How does a nanobody grip a mostly helical patch where oily side chains lie among lysines and small polar groups? Covering nonpolar surface is usually favorable, but taking water away from a charge is costly unless a partner replaces it. That is the problem posed by this site on an HPr domain-containing protein from Halobacillus.

Target sequence: MNQLSSYQITLNRPLKTNQIMKVYKTISKNGCDLYLHQNQLIADAGHLPKLLSFFLFMNKEESFVMIIDGECVDDVYDEIKGEWQDHIAESTCRRKYNEDMVENETSILV

Starting nanobody: QVQLVESGGGLVQAGGSLRLSCAASGSLSNILALGWYRQAPGKQRELVAAIITGLPPGYADSVKGRFTISRDNAKNTVYLQMNSLKPGDTAVYYCNLLRYDGDESYEYWGQGTQVTVSS

All structures and binding outcomes here are computed, and none has been measured. Residues are numbered sequentially along each chain, without an antibody numbering scheme. Each step makes one or two swaps in the current lead, the best design so far. The starting nanobody has no reliably predicted position on the target.

## Step 1: I31V

This swap shortens a side chain in the binder's first binding loop, CDR1. Would ordering I31V give me a better binder?

No, an equivalent one is predicted. Its placement remains uncertain, so there are no contacts to interpret, and the starting design stays.

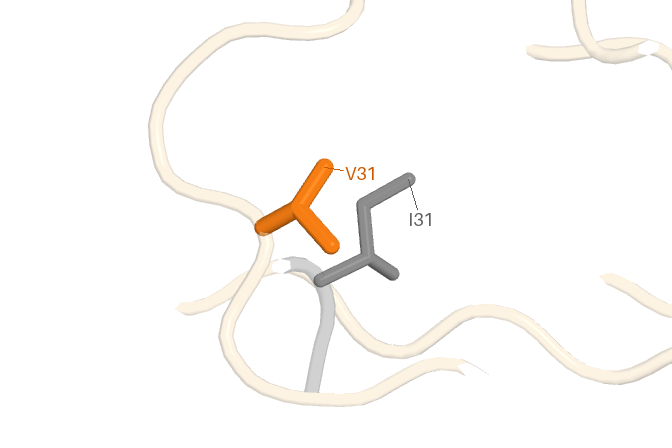
I31V, with the old side chain gray and the new one orange; target residues, blue in close-ups, are too distant to appear here. The close-ups each come from a single predicted structure, whose polar contacts are dashed; the text follows the consensus of the predictions, so the two can differ.

## Step 2: L55R and G58I

In CDR2, L55R adds a positive charge and G58I adds a branched side chain. Is binding stronger or weaker?

Weaker, by prediction. Neither design settles convincingly on the target, so the cause is unclear, and both swaps are dropped.

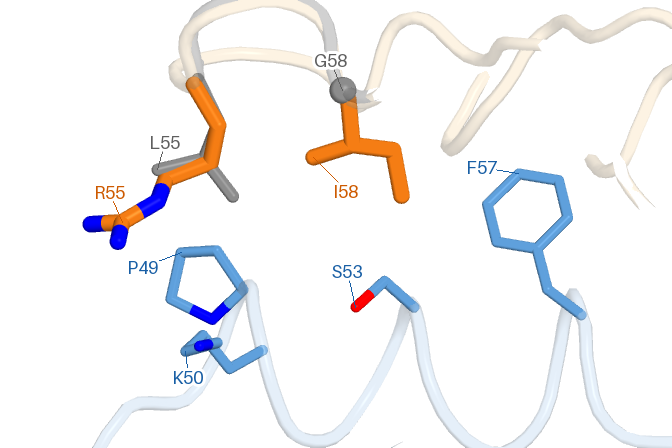
L55R and G58I near target P49, K50, S53 and F57, with the old binder laid onto the new pose.

## Step 3: L55F and L98Y

Two leucines, in CDR2 and CDR3, become aromatic. If I introduce L55F and L98Y, does binding go down?

No, predicted binding rises sharply, and a well-defined complex appears. Binder F55 lies against target H47, P49, K50 and S53, while binder Y98 covers target T17 and M21. Either ring might be anchoring the nanobody; this step cannot separate them. The variant becomes the current lead.

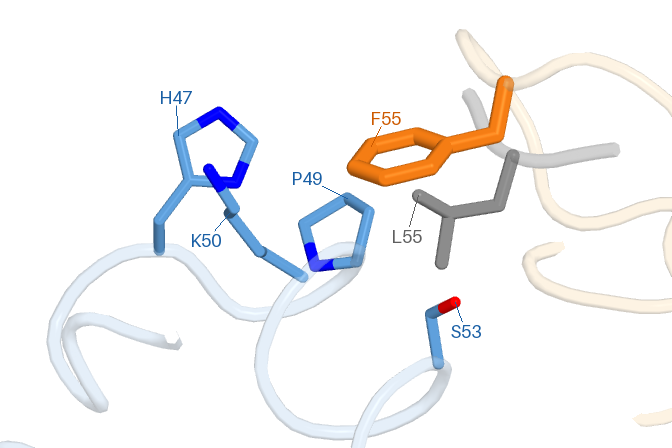
L55F beside target H47, P49, K50 and S53.

## Step 4: Y100S

In CDR3, binder Y100 rests on target M21, K25 and L48. Would Y100S give me a better binder than I have now?

No, a far worse one is predicted, with no dependable placement. Serine is probably too small to cover the nonpolar surface beneath the ring.

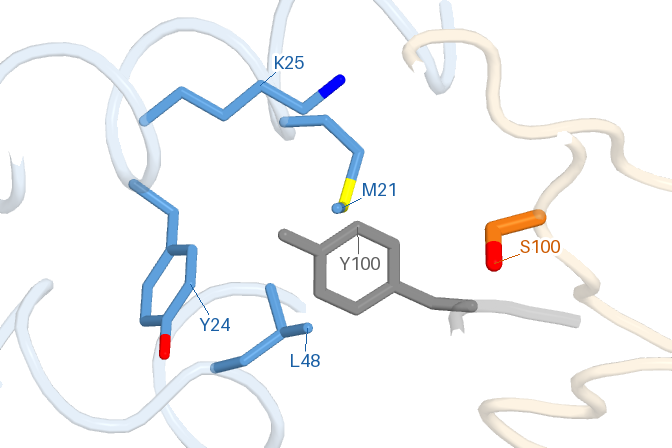
Y100S beside target M21, Y24, K25 and L48.

## Step 5: Y98R

Y98R puts a long, charged side chain where the binder meets target T17 and M21. Which word fits its binding, stronger or weaker?

Neither; the prediction is about equal. Binder R98 and E107 form hydrogen bonds to target T17, and binder A50 reaches target F57. Meanwhile, binder F55 loses target H47, and binder Y100 loses target M21 and L48. The gains and losses may cancel, and the current lead keeps Y98.

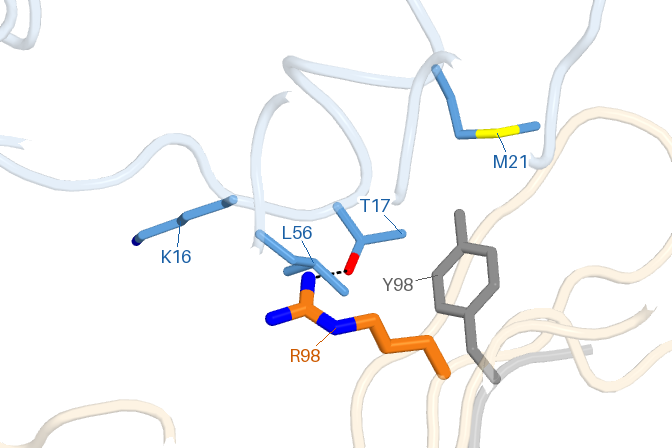
Y98R among target K16, T17, M21 and L56.

## Step 6: L32F and Y98K

Binder L32, in CDR1, touches target L48 and L52, and binder Y98 touches target T17 and M21. If I introduce L32F and Y98K, does binding drop?

Yes, steeply in the prediction, and the complex becomes uncertain. Phenylalanine may crowd the target leucines, or lysine may provide neither tyrosine's packing nor arginine's hydrogen bonding. Neither swap is kept.

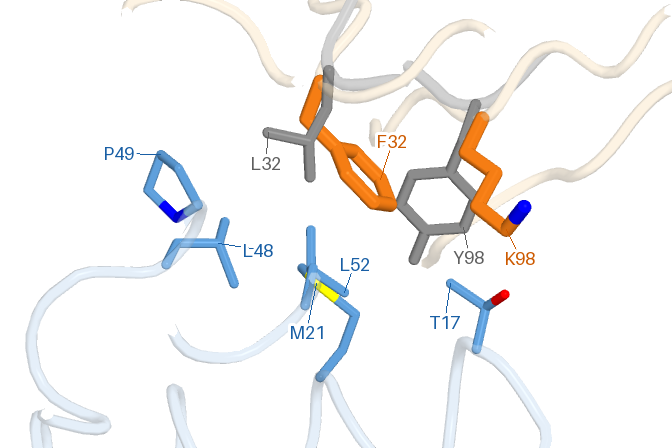
L32F and Y98K with target T17, M21, L48, P49 and L52.

## Step 7: G58I

Binder G58 only grazes target F57, and G58I offers that ring an oily neighbor. Would ordering it get me a better binder?

No, the computed result is far worse, and the nanobody loses its clear placement. There may be too little room for isoleucine, or CDR2 may need glycine's backbone flexibility.

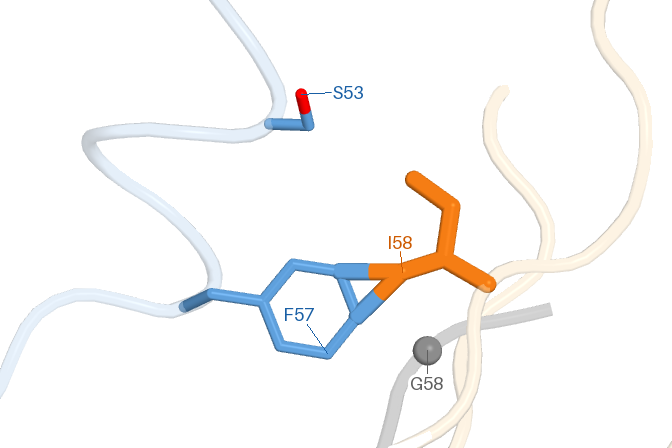
G58I near target S53 and F57.

## Step 8: I52G and Y100W

I52G removes a CDR2 side chain lying on target P49, L52 and S53. Y100W enlarges the ring over target M21, K25 and L48. Stronger or weaker?

Much weaker, as modelled, with no trustworthy arrangement of the partners. Glycine could leave a gap and tryptophan could be too bulky, but their effects cannot be told apart.

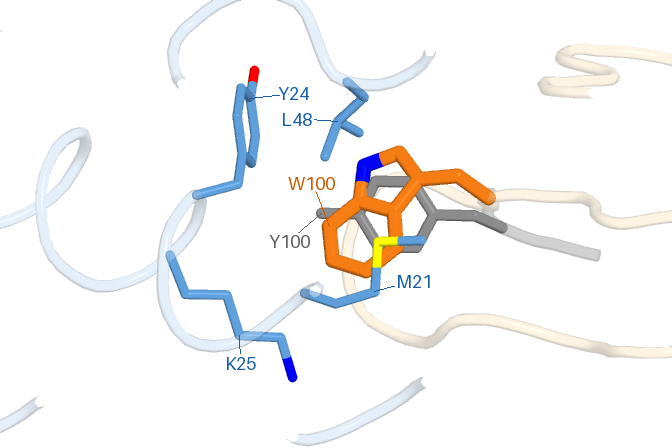
Y100W beside target M21, Y24, K25 and L48.

## Step 9: Y100L

Y100L replaces the ring on target M21, K25 and L48 with a branched hydrocarbon. Does binding go down?

Yes, it is predicted to fall. Binder L100 only brushes target M21 and L48, although binder S105 now meets M21. Leucine seems to lack the ring's reach.

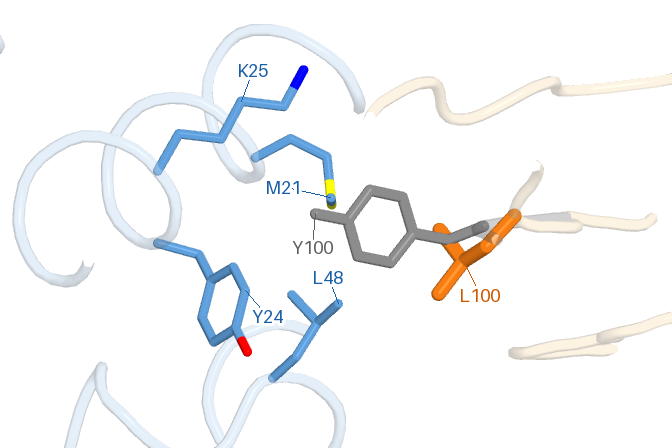
Y100L with target M21, Y24, K25 and L48.

## Step 10: Y100M

Y100M offers the same target residues a flexible, unbranched chain. Would this be a better binder to order?

No, it is expected to be worse. Binder M100 holds only target L48, and binder F55 loses target H47. Together with the serine and leucine results, this suggests that a broad, flat ring matters more than oiliness alone. Y100 stays.

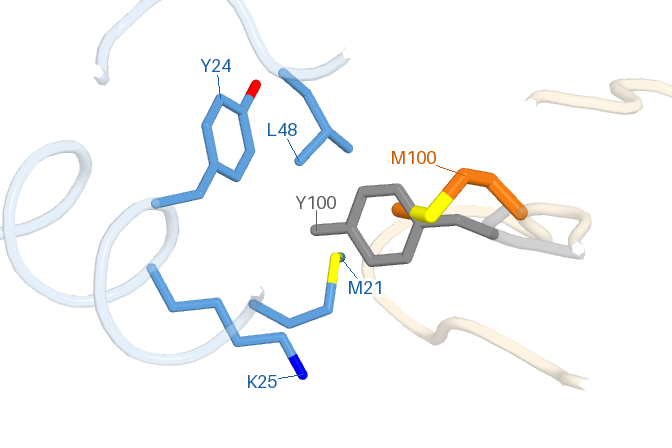
Y100M with target M21, Y24, K25 and L48.

## Step 11: F55L

Binder F55 contacts target H47, P49, K50 and S53, and F55L restores the original leucine. Is binding stronger or weaker?

Much stronger, by prediction, and this becomes the current lead. Binder L55 touches just target P49 and K50, while binder A50 gains target F57. Perhaps the smaller residue lets CDR2 seat better.

The design now differs from the start only by L98Y, so that swap earns the credit in step 3. Phenylalanine touches more of the target yet appears to be a handicap.

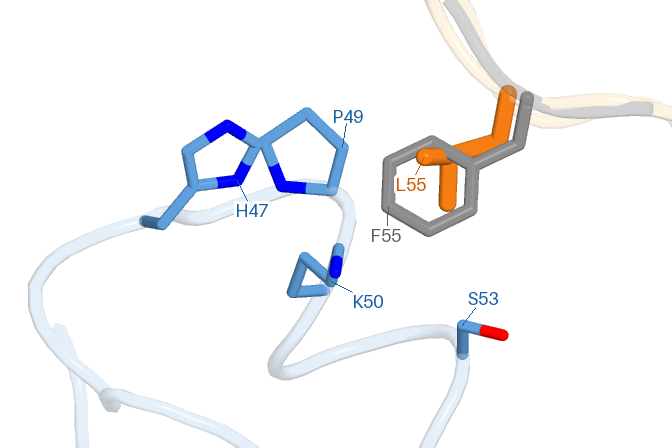
F55L beside target H47, P49, K50 and S53.

## Step 12: Y98L and D103G

In CDR3, binder Y98 covers target T17 and M21, and binder D103 skims target K25. If I introduce Y98L and D103G, does binding fall?

Yes, predicted binding falls heavily, and the placement is again unreliable. Undoing L98Y is probably enough to explain this, so the effect of D103G remains unknown.

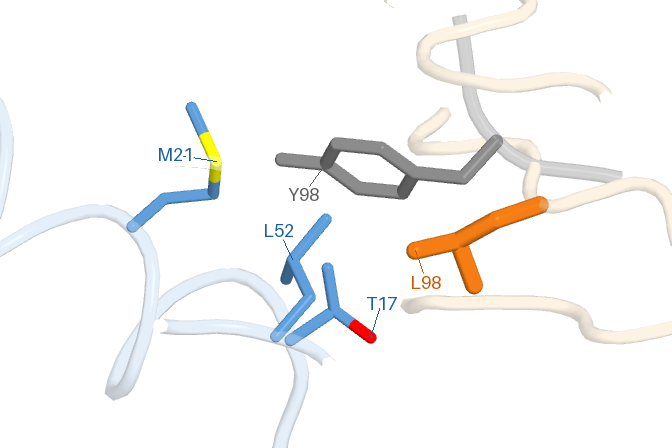
Y98L near target T17, M21 and L52.

## Step 13: S105D

Binder S105, in CDR3, has no consistent contact with the target, and S105D makes it acidic. Would ordering this give me a better binder?

Yes, a better one is predicted. Binder D105 forms a salt bridge with target K25, and binder L32 gains target M21. Pairing opposite charges beside the oily patch likely explains the gain. S105D joins the current lead.

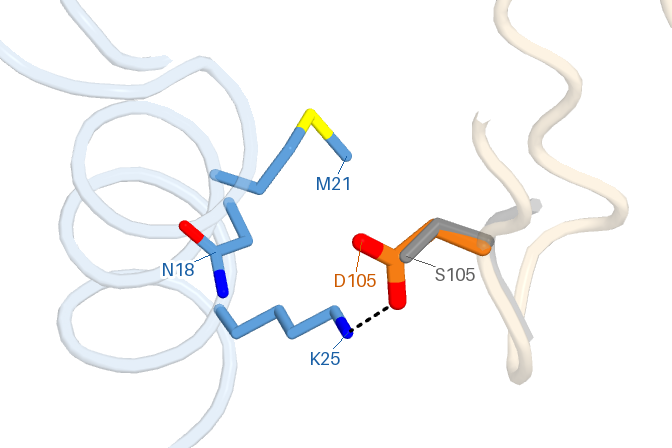
S105D with target N18, M21 and K25.

## Step 14: G58S and Y100F

G58S adds a small side chain where the binder grazes target F57. Y100F removes the hydroxyl from a ring now lying on target M21, Y24, K25 and L48. Stronger or weaker?

Far weaker, in the prediction. Binder S58 presses against target F57, and binder F100 keeps the tyrosine's partners, so lost contacts do not explain it. Step 7 casts suspicion on replacing the glycine.

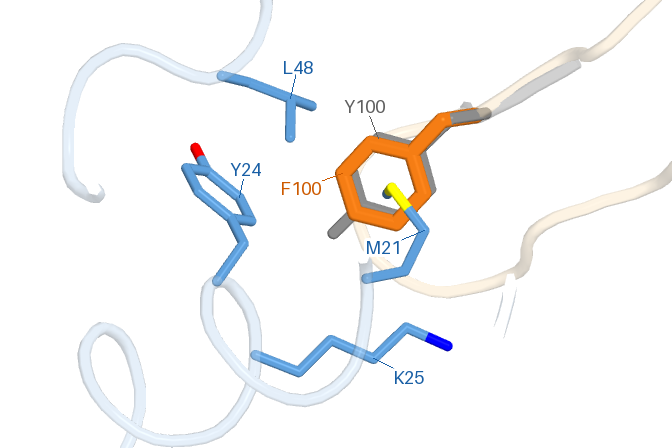
Y100F beside target M21, Y24, K25 and L48.

## Step 15: E107L

Binder E107, in CDR3, makes only glancing contact with target T17. If I remove its charge with E107L, does binding go down?

Yes, a large drop is predicted, and the complex is no longer well defined. So light a contact hardly accounts for that. Glutamate may support the loop's shape or suit this polar edge of the site.

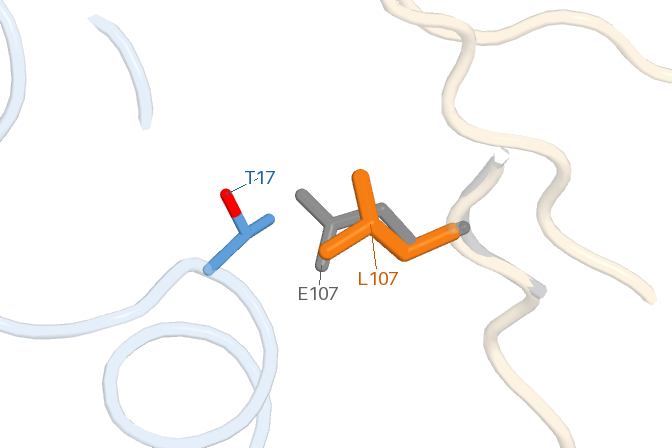
E107L near target T17, with the variant laid onto the earlier design's pose.

## Step 16: T53I

Binder T53, in CDR2, just reaches target P49. Would the more hydrophobic T53I give me a better binder?

No, the two are computed to be about equivalent. Binder I53 also only brushes the proline, so it probably buries little extra surface. T53 stays.

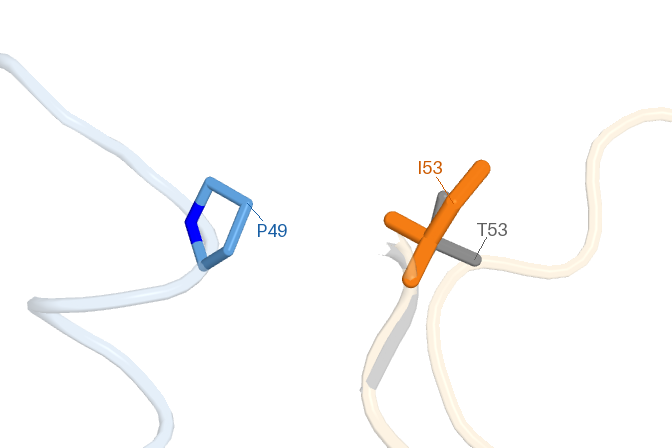
T53I near target P49.

## Step 17: I52L and Y100F

Binder I52 sits on target P49, L52 and S53, and binder Y100 on target M21, Y24, K25 and L48. With I52L and Y100F, is binding stronger or weaker?

Weaker, as modelled. The new leucine adds target L56, but binder F100 loses target K25, and binder L32 trades target M21 for P49. The altered branching may shift how the nanobody sits, though this pair alone cannot show that.

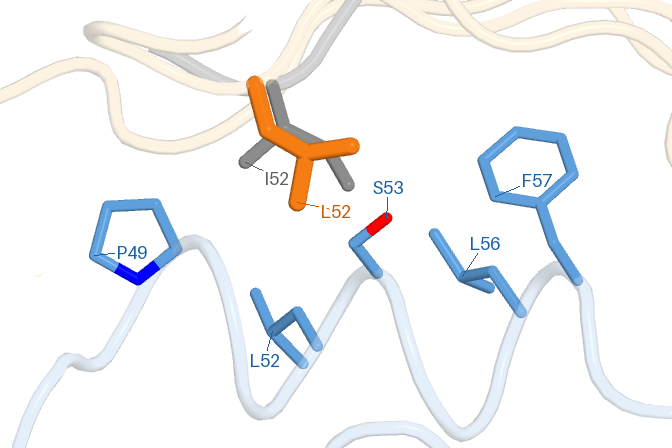
I52L among target P49, L52, S53, L56 and F57.

## Step 18: Y100F

Here only the hydroxyl is removed from the ring on target M21, Y24, K25 and L48. If I introduce Y100F alone, does binding go down?

No, predicted binding holds steady, and the current lead is unchanged. Binder F100 keeps the same partners, so the hydroxyl looks dispensable. This points to G58S in step 14 and I52L in step 17 as the harmful swaps, at least alongside F100.

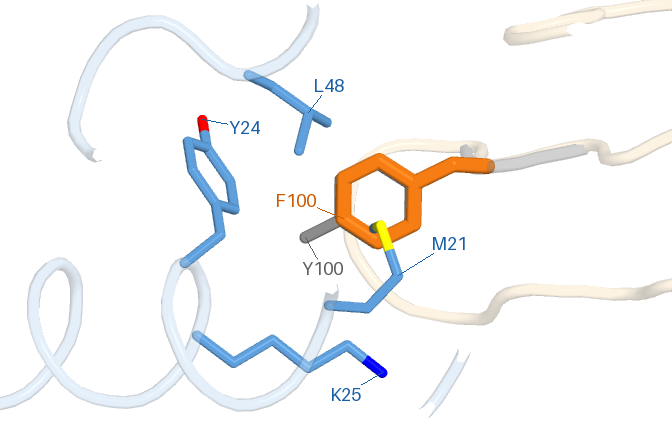
Y100F with target M21, Y24, K25 and L48.

## What this target wants

The best design carries L98Y and S105D. It is predicted to bind far better than the start, with a confidently modelled interface.

Final nanobody: QVQLVESGGGLVQAGGSLRLSCAASGSLSNILALGWYRQAPGKQRELVAAIITGLPPGYADSVKGRFTISRDNAKNTVYLQMNSLKPGDTAVYYCNLYRYDGDEDYEYWGQGTQVTVSS

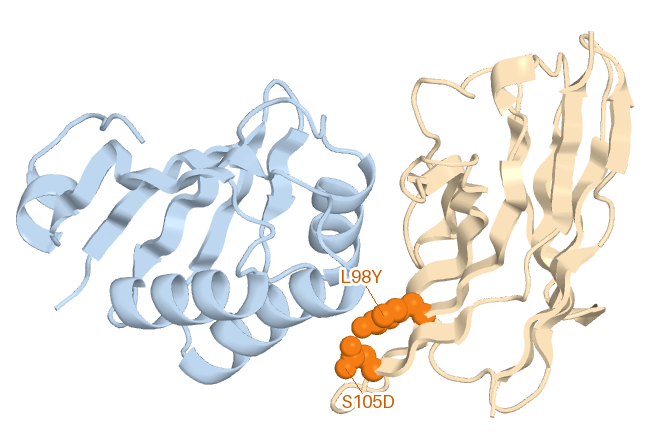
The final complex, with the target pale blue, the binder pale orange and side chains that differ from the start as orange spheres.

The predictions favor a nonpolar core with polar partners at its edge. In CDR3, they favor tyrosine at 98 over target T17 and M21, with arginine doing about as well through different contacts. Position 100 is best served by tyrosine or phenylalanine across target M21, Y24, K25 and L48, and position 105 by aspartate paired with target K25.

Aliphatic side chains complete the modelled interface. Binder L32 meets target M21, L48 and L52; binder I52 and L55 flank target P49; and binder A50 and framework L47 meet target F57, with L47 also reaching target L56.

The predictions also favor keeping binder G58 and E107, despite their light contacts. They count against serine, leucine or methionine at 100, leucine at 98, phenylalanine at 55 and probably leucine at 52, even where the replacement touches more of the target.